# Side-chain changes in a minibinder for TFIIH subunit 2

A leucine on a surface loop sat at the heart of this site, with polar and charged residues around it. The target was the VWFA domain of rat general transcription factor IIH subunit 2, and the binder was a 63-residue miniprotein. All structures and changes in binding described here were predicted, and none was measured.

Target sequence: HLYVVVDGSRTMEDQDLKPNRLTCTLKLLEYFVEEYFDQNPISQIGIIVTKSKRAEKLTELSGNPRKHITSLKKAVDMTCHGEPSLYNSLSMAMQTLKHMPGHTSREVLIIFSSLTTCDPSNIYDLIKTLKTAKIRVSVIGLSAEVRVCTVLARETGGTYHVILDETHYKELLARHV

Starting binder: GLRIPVNVIAPPRVFEDKLQRIVRKYRGQGLRVIVDVDHPPDQSDDPDALLENNAIVIAIPRQ

Here is the predicted structure of the unmutated complex.
Amino acid sequence: HLYVVVDGSRTMEDQDLKPNRLTCTLKLLEYFVEEYFDQNPISQIGIIVTKSKRAEKLTELSGNPRKHITSLKKAVDMTCHGEPSLYNSLSMAMQTLKHMPGHTSREVLIIFSSLTTCDPSNIYDLIKTLKTAKIRVSVIGLSAEVRVCTVLARETGGTYHVILDETHYKELLARHV
Amino acid sequence: GLRIPVNVIAPPRVFEDKLQRIVRKYRGQGLRVIVDVDHPPDQSDDPDALLENNAIVIAIPRQ
């Protein structure tokens, strides 16, 4: 079971990925979803977008790849706004994942374009709750290393890498299939 | 590693844009950059500091 958290904040308009970070990311995520379900046909994905200090579900947790791909295609037109909230995104993912059967995986993959997070509470306190819930958090950074992402991955047993280019981005996504 | 304190008091959106430009400049020079927004005041005993020896750390105190 996997939640993909997509940074939909203002920095996703940057064009160091073509045509911009958002469109590049959403296209790569379409391929990721297809391959993920080919390799893990009984698993489920949910997609969360964070922007304007909020988190919203783009898709519910579902085993239907068409539902996710349709929504990812539509999301190309979304407006990149404000700042992300890793706290609100992780809290939203945790509310669903913590109730999954204990033998199932509980994973979050964050696509993080920003260098800051705008949170209502101390995100380091949330890391303790994520560990207790056995939720593994991994991060793919699109800009540079951010300390909170290092701690999130380290403390929950996930991975953290910052992309060098689009080829590296594809390789990192493939590792999560 | 080199730590660069940033004491800019600005709206979050403007601050993020400045950080992205700074990061792009140093990474364009081939340098490893780490952004640390909630950096504690005393880092001499921080185990993560050893992992940052080869990086430029941009440390931003929590307001």
């Amino acid at each position: 079971h996997l939640y993909v958290v997509v940074d939909g904040s203002r920095t996703m308009e940057d064009q160091d990925l073509k045509p911009n970070r958002l469109t590049c990311t959403l296209k790569l995520l379409e391929y990721f979803v297809e391959e993920y379900f080919d390799q893990n046909p009984i698993s489920q994905i949910g997609i969360i977008v964070t922007k304007s200090k909020r988190a919203e579900k783009l898709t519910e947790l579902s085993g239907n790849p068409r539902k996710h791909i349709t929504s990812l295609k539509k999301a190309v037109d979304m407006t990149c706004h404000g700042e992300p909230s890793l706290y609100n995104s992780l809290s939203m993912a945790m509310q669903t994942l913590k109730h999954m059967p204990g033998h199932t995986s509980r994973e979050v993959l964050i696509i993080f374009s920003s260098l800051t997070t705008c949170d209502p509470s101390n995100i380091y306190d949330l890391i303790k709750t994520l560990k207790t819930a056995k939720i593994r958090v991994s991060v793919i950074g699109l800009s540079a290393e951010v300390r909170v992402c290092t701690v999130l991955a380290r403390e929950t047993g996930g991975t953290y890498h910052v992309i060098l280019d689009e080829t590296h981005y594809k390789e990192l996504l493939a590792r999560h299939v | 590693g080199l730590r660069i304190p940033v004491n800019v008091i600005a709206p979050p959106r403007v601050f993020e844009d400045k950080l992205q430009r700074i990061v792009r400049k140093y990474r364009g020079q081939g340098l490893r950059v780490i952004v640390d927004v909630d950096h504690p005041p005393d880092q001499s005993d921080d185990p993560d500091a050893l992992l940052e020896n080869n990086a430029i750390v941009i440390a931003i105190p929590r307001q």

The binder's first helix lay across that leucine, the target's Leu115, while its second strand paired with the target's backbone at Glu145 and Arg147. Each step altered the template, meaning the best design up to that point.

## Step 1: Arg13→His, Pro41→Ile and Gln43→Asn

The binder's Arg13 rested against the target's Arg10, close to a like charge. In a binder loop, Pro41 had no lasting contact and Gln43 grazed the target's Arg147. The three changes left a binder predicted to be about equally good, and the template stayed. His13 still touched the target's Arg10 and added a backbone hydrogen bond to its Glu83, while neither loop replacement engaged.

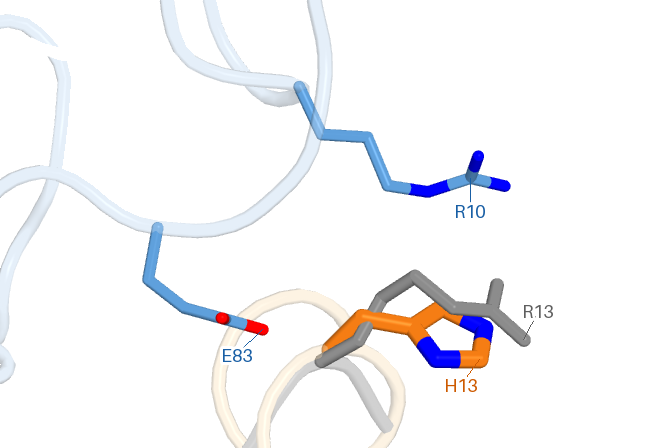
Arg13→His near the target's Arg10 and Glu83, with the old side chain gray, the new one orange and target residues blue. These views use one predicted model apiece and draw its polar contacts as dashes; a bond that most other predictions lack is treated as absent in the text.

## Step 2: Gln20→Thr

The binder's helical Gln20 packed against the target's Thr11 and Leu115, and hydrogen-bonded to its Ser143 and Ser113 backbone. The variant's computed affinity was lower than the template's. Threonine only brushed the target's Leu115 and was probably too short to reach the polar partners.

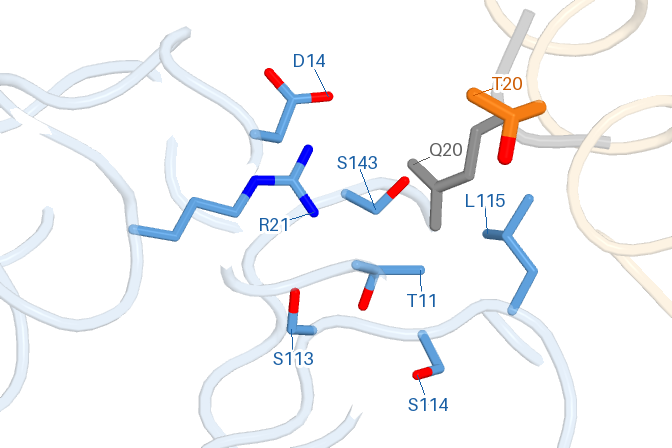
Gln20→Thr among the target's Thr11, Ser113, Leu115 and Ser143.

## Step 3: Asp48→Ala

Asp48, in a binder loop, formed salt bridges with the target's Arg147 and Arg154. According to the model, alanine likely had little effect on binding, so the template stood. Both bridges vanished, suggesting that they had contributed little, as is common for charge pairs exposed to water.

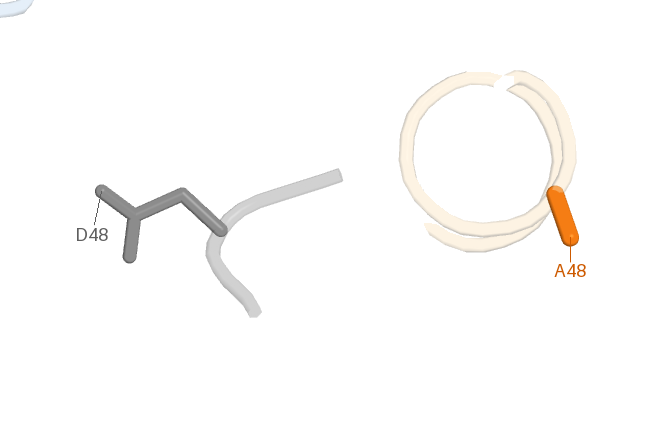
Asp48→Ala, with the old binder laid onto the new pose and no target residue close enough to draw.

## Step 4: Glu16→Asn, Leu19→Val and Val35→Gly

The binder's Glu16 hydrogen-bonded to the target's Leu115 backbone and Thr116. Leu19 in the helix and Val35 in the pairing strand both leaned on the target's Leu115. Together the changes left a far weaker predicted binder. The model found no reliable placement for it. Shortening three side chains around one leucine plausibly removed too much support, though no single change could be blamed.

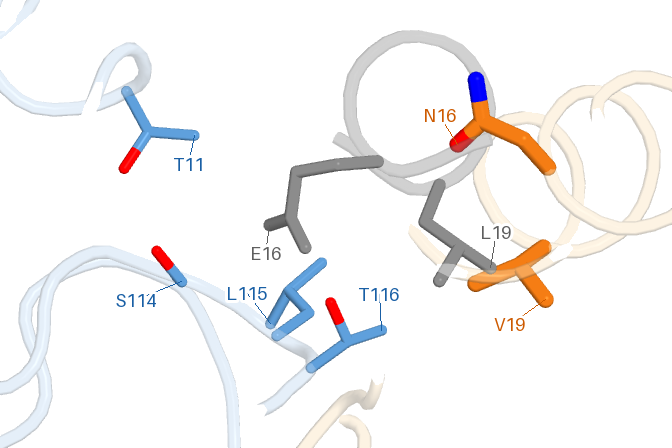
Glu16→Asn and Leu19→Val laid onto the earlier pose, beside the target's Thr11, Ser114, Leu115 and Thr116.

## Step 5: Pro12→Arg

Pro12, early in the binder's helix, lay against the target's Glu83. Predicted affinity seemed about the same with arginine, which was not adopted. It hydrogen-bonded to the target's Thr116 and touched its Cys118, apparently trading one set of contacts for another of similar worth.

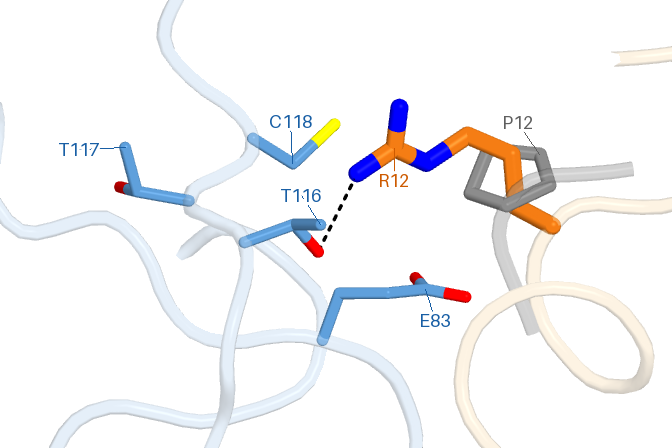
Pro12→Arg near the target's Glu83, Thr116 and Cys118.

## Step 6: Arg13→Tyr

The binder's Arg13 still lay against the target's Arg10. By the model's account, tyrosine likely made little difference to binding, and the template remained. The ring found no stable partner, so lost packing may have offset any relief from charge repulsion.

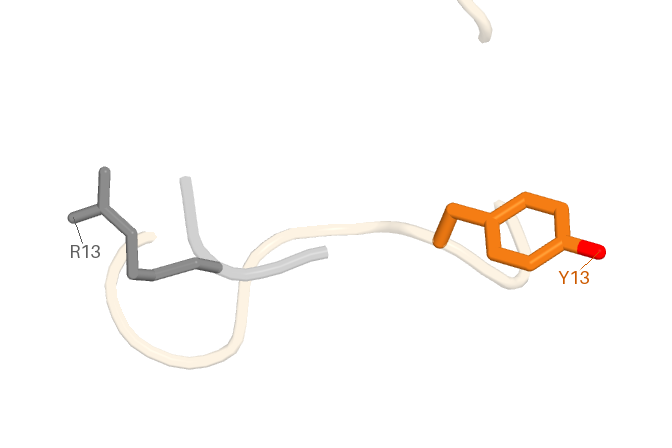
Arg13→Tyr, with the old binder laid onto the new pose and no target residue close enough to draw.

## Step 7: Arg27→Glu

The binder's helical Arg27 hydrogen-bonded to the target's Ser143 backbone and packed against its Ala144. Reversing the charge left a weaker binder in the prediction. Glutamate scarcely reached either residue, and the binder's Val23 also lost the target's Ala144. Arginine can donate hydrogen bonds to backbone carbonyls and glutamate cannot, which likely mattered here.

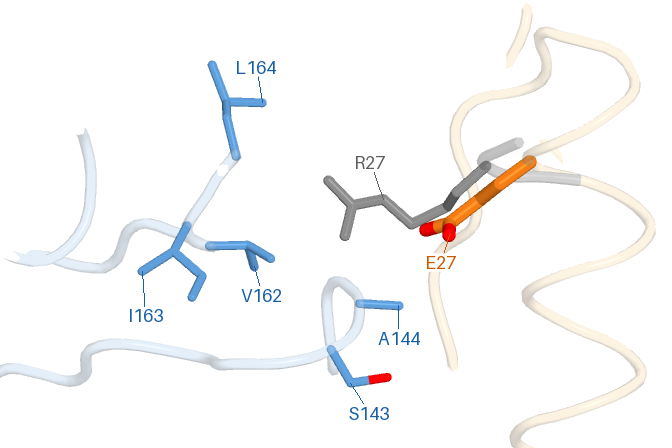
Arg27→Glu beside the target's Ser143, Ala144 and Leu164.

## Step 8: Pro12→Asn, Pro40→Asn and Pro41→Ile

Of these binder prolines, only Pro12 had a steady partner, the target's Glu83. The variant's modelled affinity was higher, and it became the template. Asn12 merely grazed that glutamate and the loop replacements made no lasting contact, though the binder's Phe15 now met the target's Thr116. Removing prolines may have let the backbone settle differently, but the credit could not be divided.

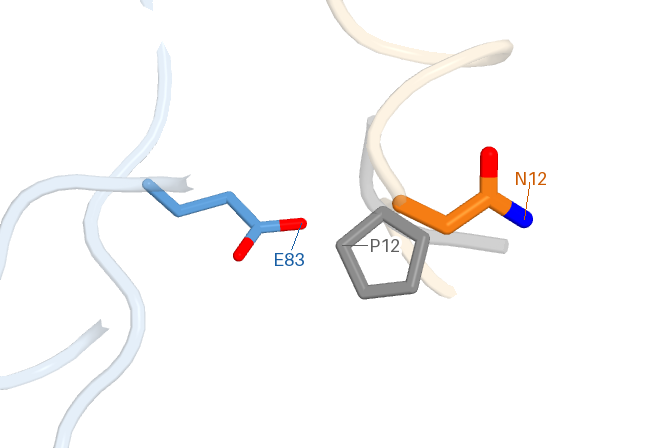
Pro12→Asn beside the target's Glu83.

## Step 9: His39→Gln

His39, in a binder loop, had no persistent contact with the target. The model indicated that glutamine likely enhanced binding, and it was carried forward. Gln39 had no steady partner either, but the binder shifted, bringing its Arg27 and Arg62 to the target's Leu164 and drawing its Arg13 away from the target's Arg10. The benefit was presumably indirect.

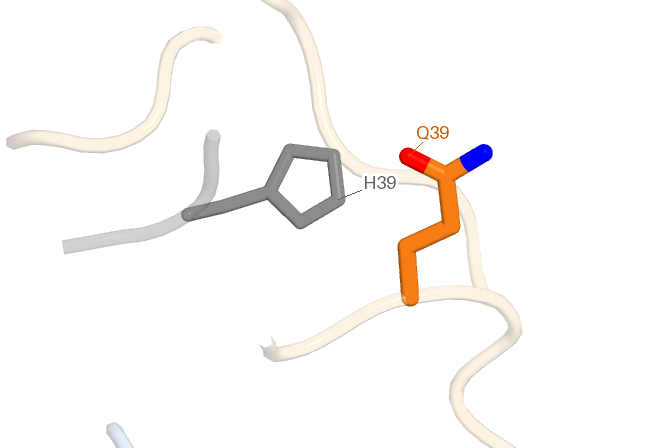
His39→Gln, with the old binder laid onto the new pose and no target residue close enough to draw.

## Step 10: Asn12→Tyr

In this template, the binder's Asn12 held no steady contact. Tyrosine left a much weaker predicted binder. It packed against the target's Glu83, but the pose moved and the binder's Arg27 lost its hydrogen bonds to the target's Ile163 and Leu164 backbone. Since flexible arginine had been tolerated at position 12, the broad, rigid ring was perhaps the difficulty.

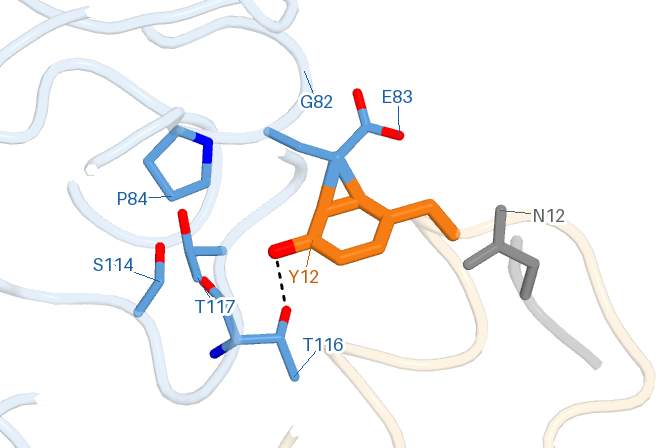
Asn12→Tyr near the target's Glu83, Ser114 and Thr116.

## Step 11: Leu19→Tyr

The binder's Leu19 made a hydrophobic contact with the target's Leu115. With tyrosine, computed affinity fell far below the template's. The ring lay against the target's Thr116 instead, and the binder shifted, losing contacts with the target's Leu164. A compact aliphatic side chain seemed to fit this spot better.

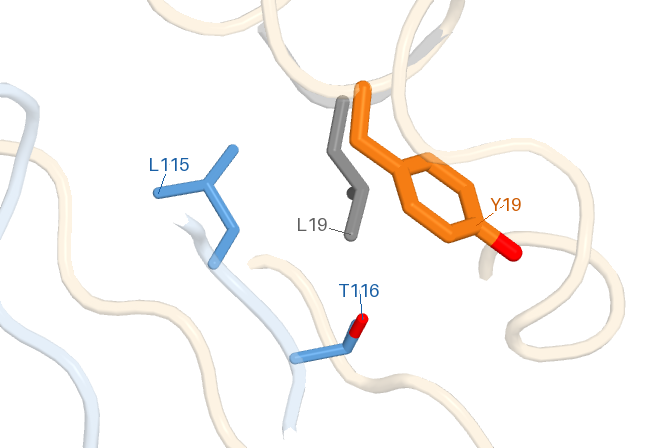
Leu19→Tyr beside the target's Leu115 and Thr116.

## Step 12: Gln20→Leu

The binder's Gln20 combined packing with hydrogen bonds to the target's Ser113 backbone and Ser143. In the model, leucine likely diminished binding greatly. It still packed against the target's Thr11 and Leu115, but both hydrogen bonds disappeared and the pose shifted. Together with the threonine result, this suggested a need for both reach and a polar tip.

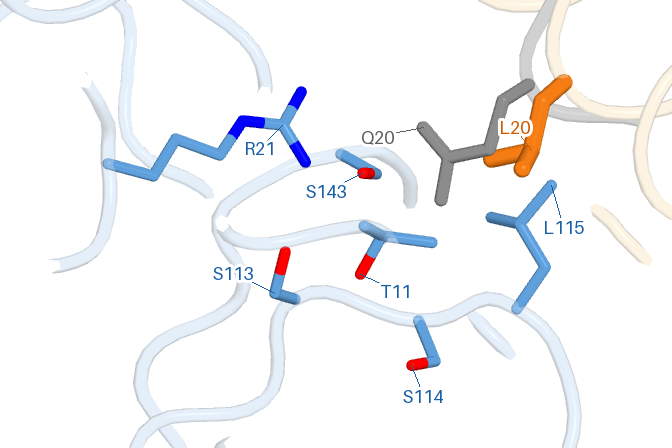
Gln20→Leu among the target's Thr11, Ser113, Leu115 and Ser143.

## Step 13: Asn12→Asp, Leu19→Gln and Val23→Pro

The binder's Asn12 lacked a steady partner, while Leu19 and Val23 covered the target's Leu115, with Val23 also touching its Ala144. These changes left a binder predicted to be far weaker. No trustworthy pose emerged. Proline can break a helix and glutamine makes a hydrophobic contact polar, but their effects could not be separated from each other or from the aspartate's.

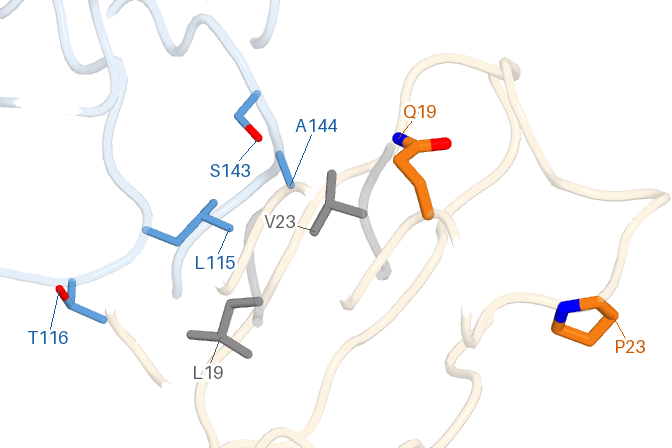
Val23→Pro and Leu19→Gln laid onto the earlier pose, near the target's Leu115, Thr116, Ser143 and Ala144.

## Step 14: Asp42→Glu

Asp42, in a binder loop, lightly touched the target's Lys53, Cys118 and Asp119. Predicted affinity was lower with glutamate. The longer side chain kept the charge but made no lasting contact, and the loss of such faint contacts did not clearly explain the result.

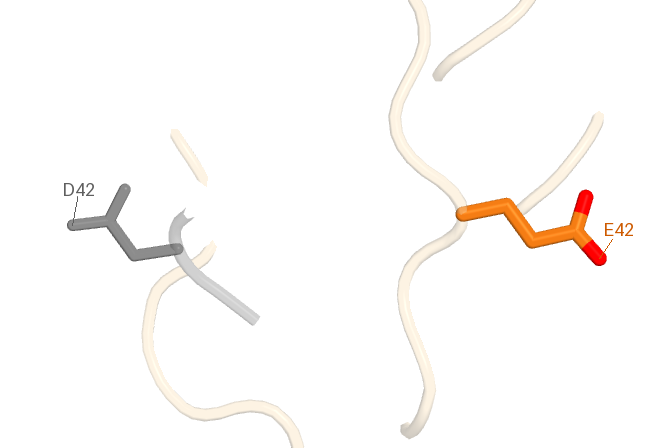
Asp42→Glu, with the old binder laid onto the new pose and no target residue close enough to draw.

## Step 15: Arg13→His

By now the binder's Arg13 only brushed the target's Arg10. The model suggested that histidine greatly enhanced binding, and this variant became the template. His13 itself just grazed the target's Arg10 and Glu83, but the binder's Asn12 now packed against the target's Glu83 and Cys118 and hydrogen-bonded to its Thr116.

A smaller, largely neutral residue may have let this end of the helix settle. Context evidently mattered, because the same change had brought no predicted gain alongside two others in step 1.

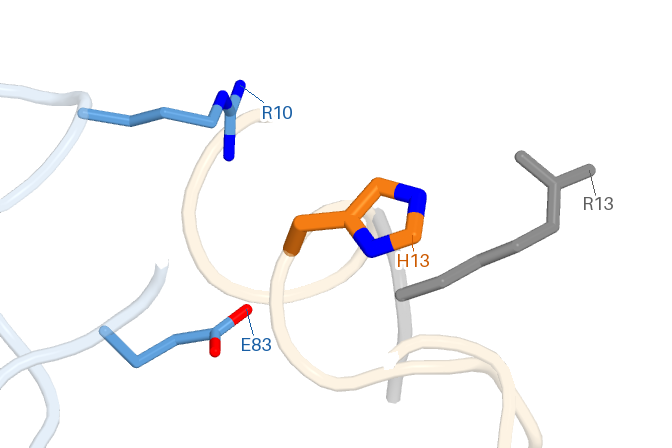
Arg13→His beside the target's Arg10 and Glu83.

## Step 16: Gln43→Lys

The binder's Gln43 now rested on the target's Pro120 and hydrogen-bonded to its backbone. Lysine left an about equally good predicted binder and was not adopted. It kept the packing without the hydrogen bond, suggesting that this bond was dispensable.

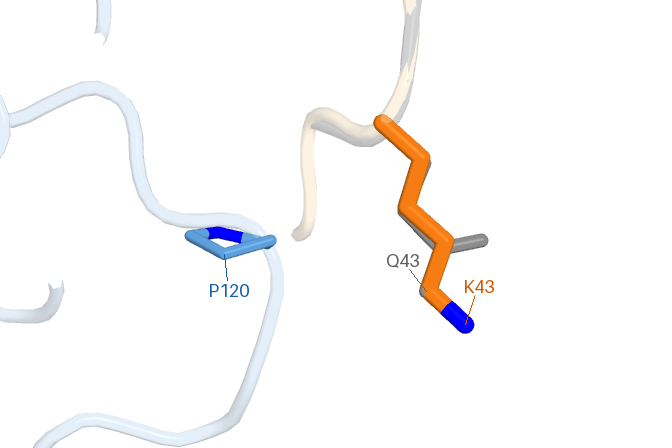
Gln43→Lys against the target's Pro120.

## Step 17: His13→Lys, Leu19→Phe and Gln39→Tyr

The binder's His13 skimmed the target's Arg10 and Glu83, and Leu19 lay on the target's Leu115. The binder's Gln39 now hydrogen-bonded to the target's Ser121 backbone and touched its Asn122. The variant's computed affinity was far lower. Phe19 packed against the target's Leu115 and Thr116, but Lys13 and Tyr39 made only glancing contacts. The restored positive charge, the ring at position 19 or the lost hydrogen bond could each have contributed.

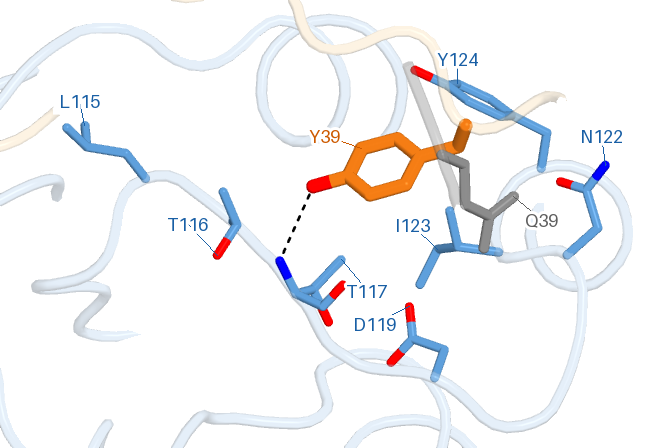
Gln39→Tyr near the target's Thr117, Asn122 and Tyr124.

## Step 18: Glu16→Arg

The binder's Glu16 nestled against the target's Thr11, Ser114 and Leu115, hydrogen-bonding to the backbone of the target's Leu115 and Thr116 and to the Thr116 side chain. According to the model, arginine likely diminished binding sharply. It formed a salt bridge with the target's Glu83 and kept a hydrogen bond to its Thr116, but lost the backbone bonds. The carboxylate had probably been accepting these from backbone NH groups, a role arginine cannot fill.

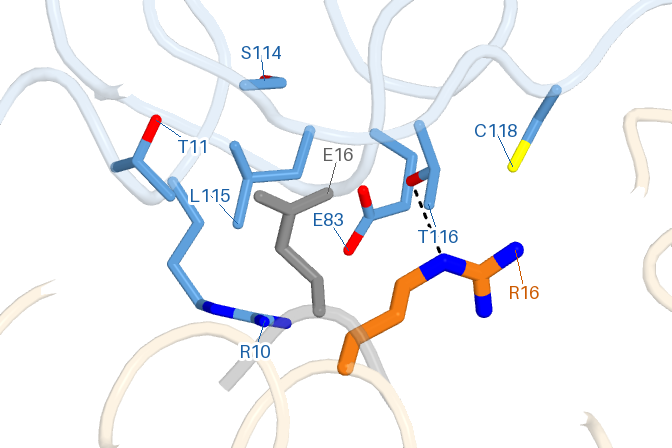
Glu16→Arg among the target's Glu83, Ser114, Leu115 and Thr116.

## The resulting design

The best design came from step 15 and carried Pro12→Asn, Arg13→His, His39→Gln, Pro40→Asn and Pro41→Ile. It was predicted to bind far better than the starting design, through a confidently modelled interface.

Final binder: GLRIPVNVIAPNHVFEDKLQRIVRKYRGQGLRVIVDVDQNIDQSDDPDALLENNAIVIAIPRQ

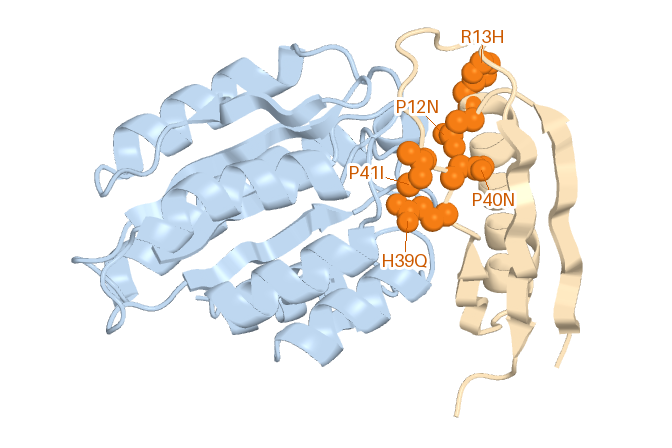
The final complex, with the target pale blue, the binder pale orange and side chains that differ from the start as orange spheres.

## What this target wants from a binder

The predictions favored aliphatic cover for the target's Leu115, supplied by the binder's Leu19, Val23 and Val35, with polar groups placed around it. On the binder, these were a carboxylate at position 16 for the target's Leu115–Thr116 backbone, glutamine at 20 for its Ser113 and Ser143, and arginine at 27 for the backbone around its Ser143. The final design also retained strand pairing with the target's Glu145 and Arg147.

At the edges, the predictions favored the binder's Asn12 combined with His13, along with Gln39 and Asp42, while positions 43 and 48 tolerated the substitutions tried. They argued against tyrosine at 12 or 19, charge reversal at 16 or 27, and a shorter or nonpolar residue at 20.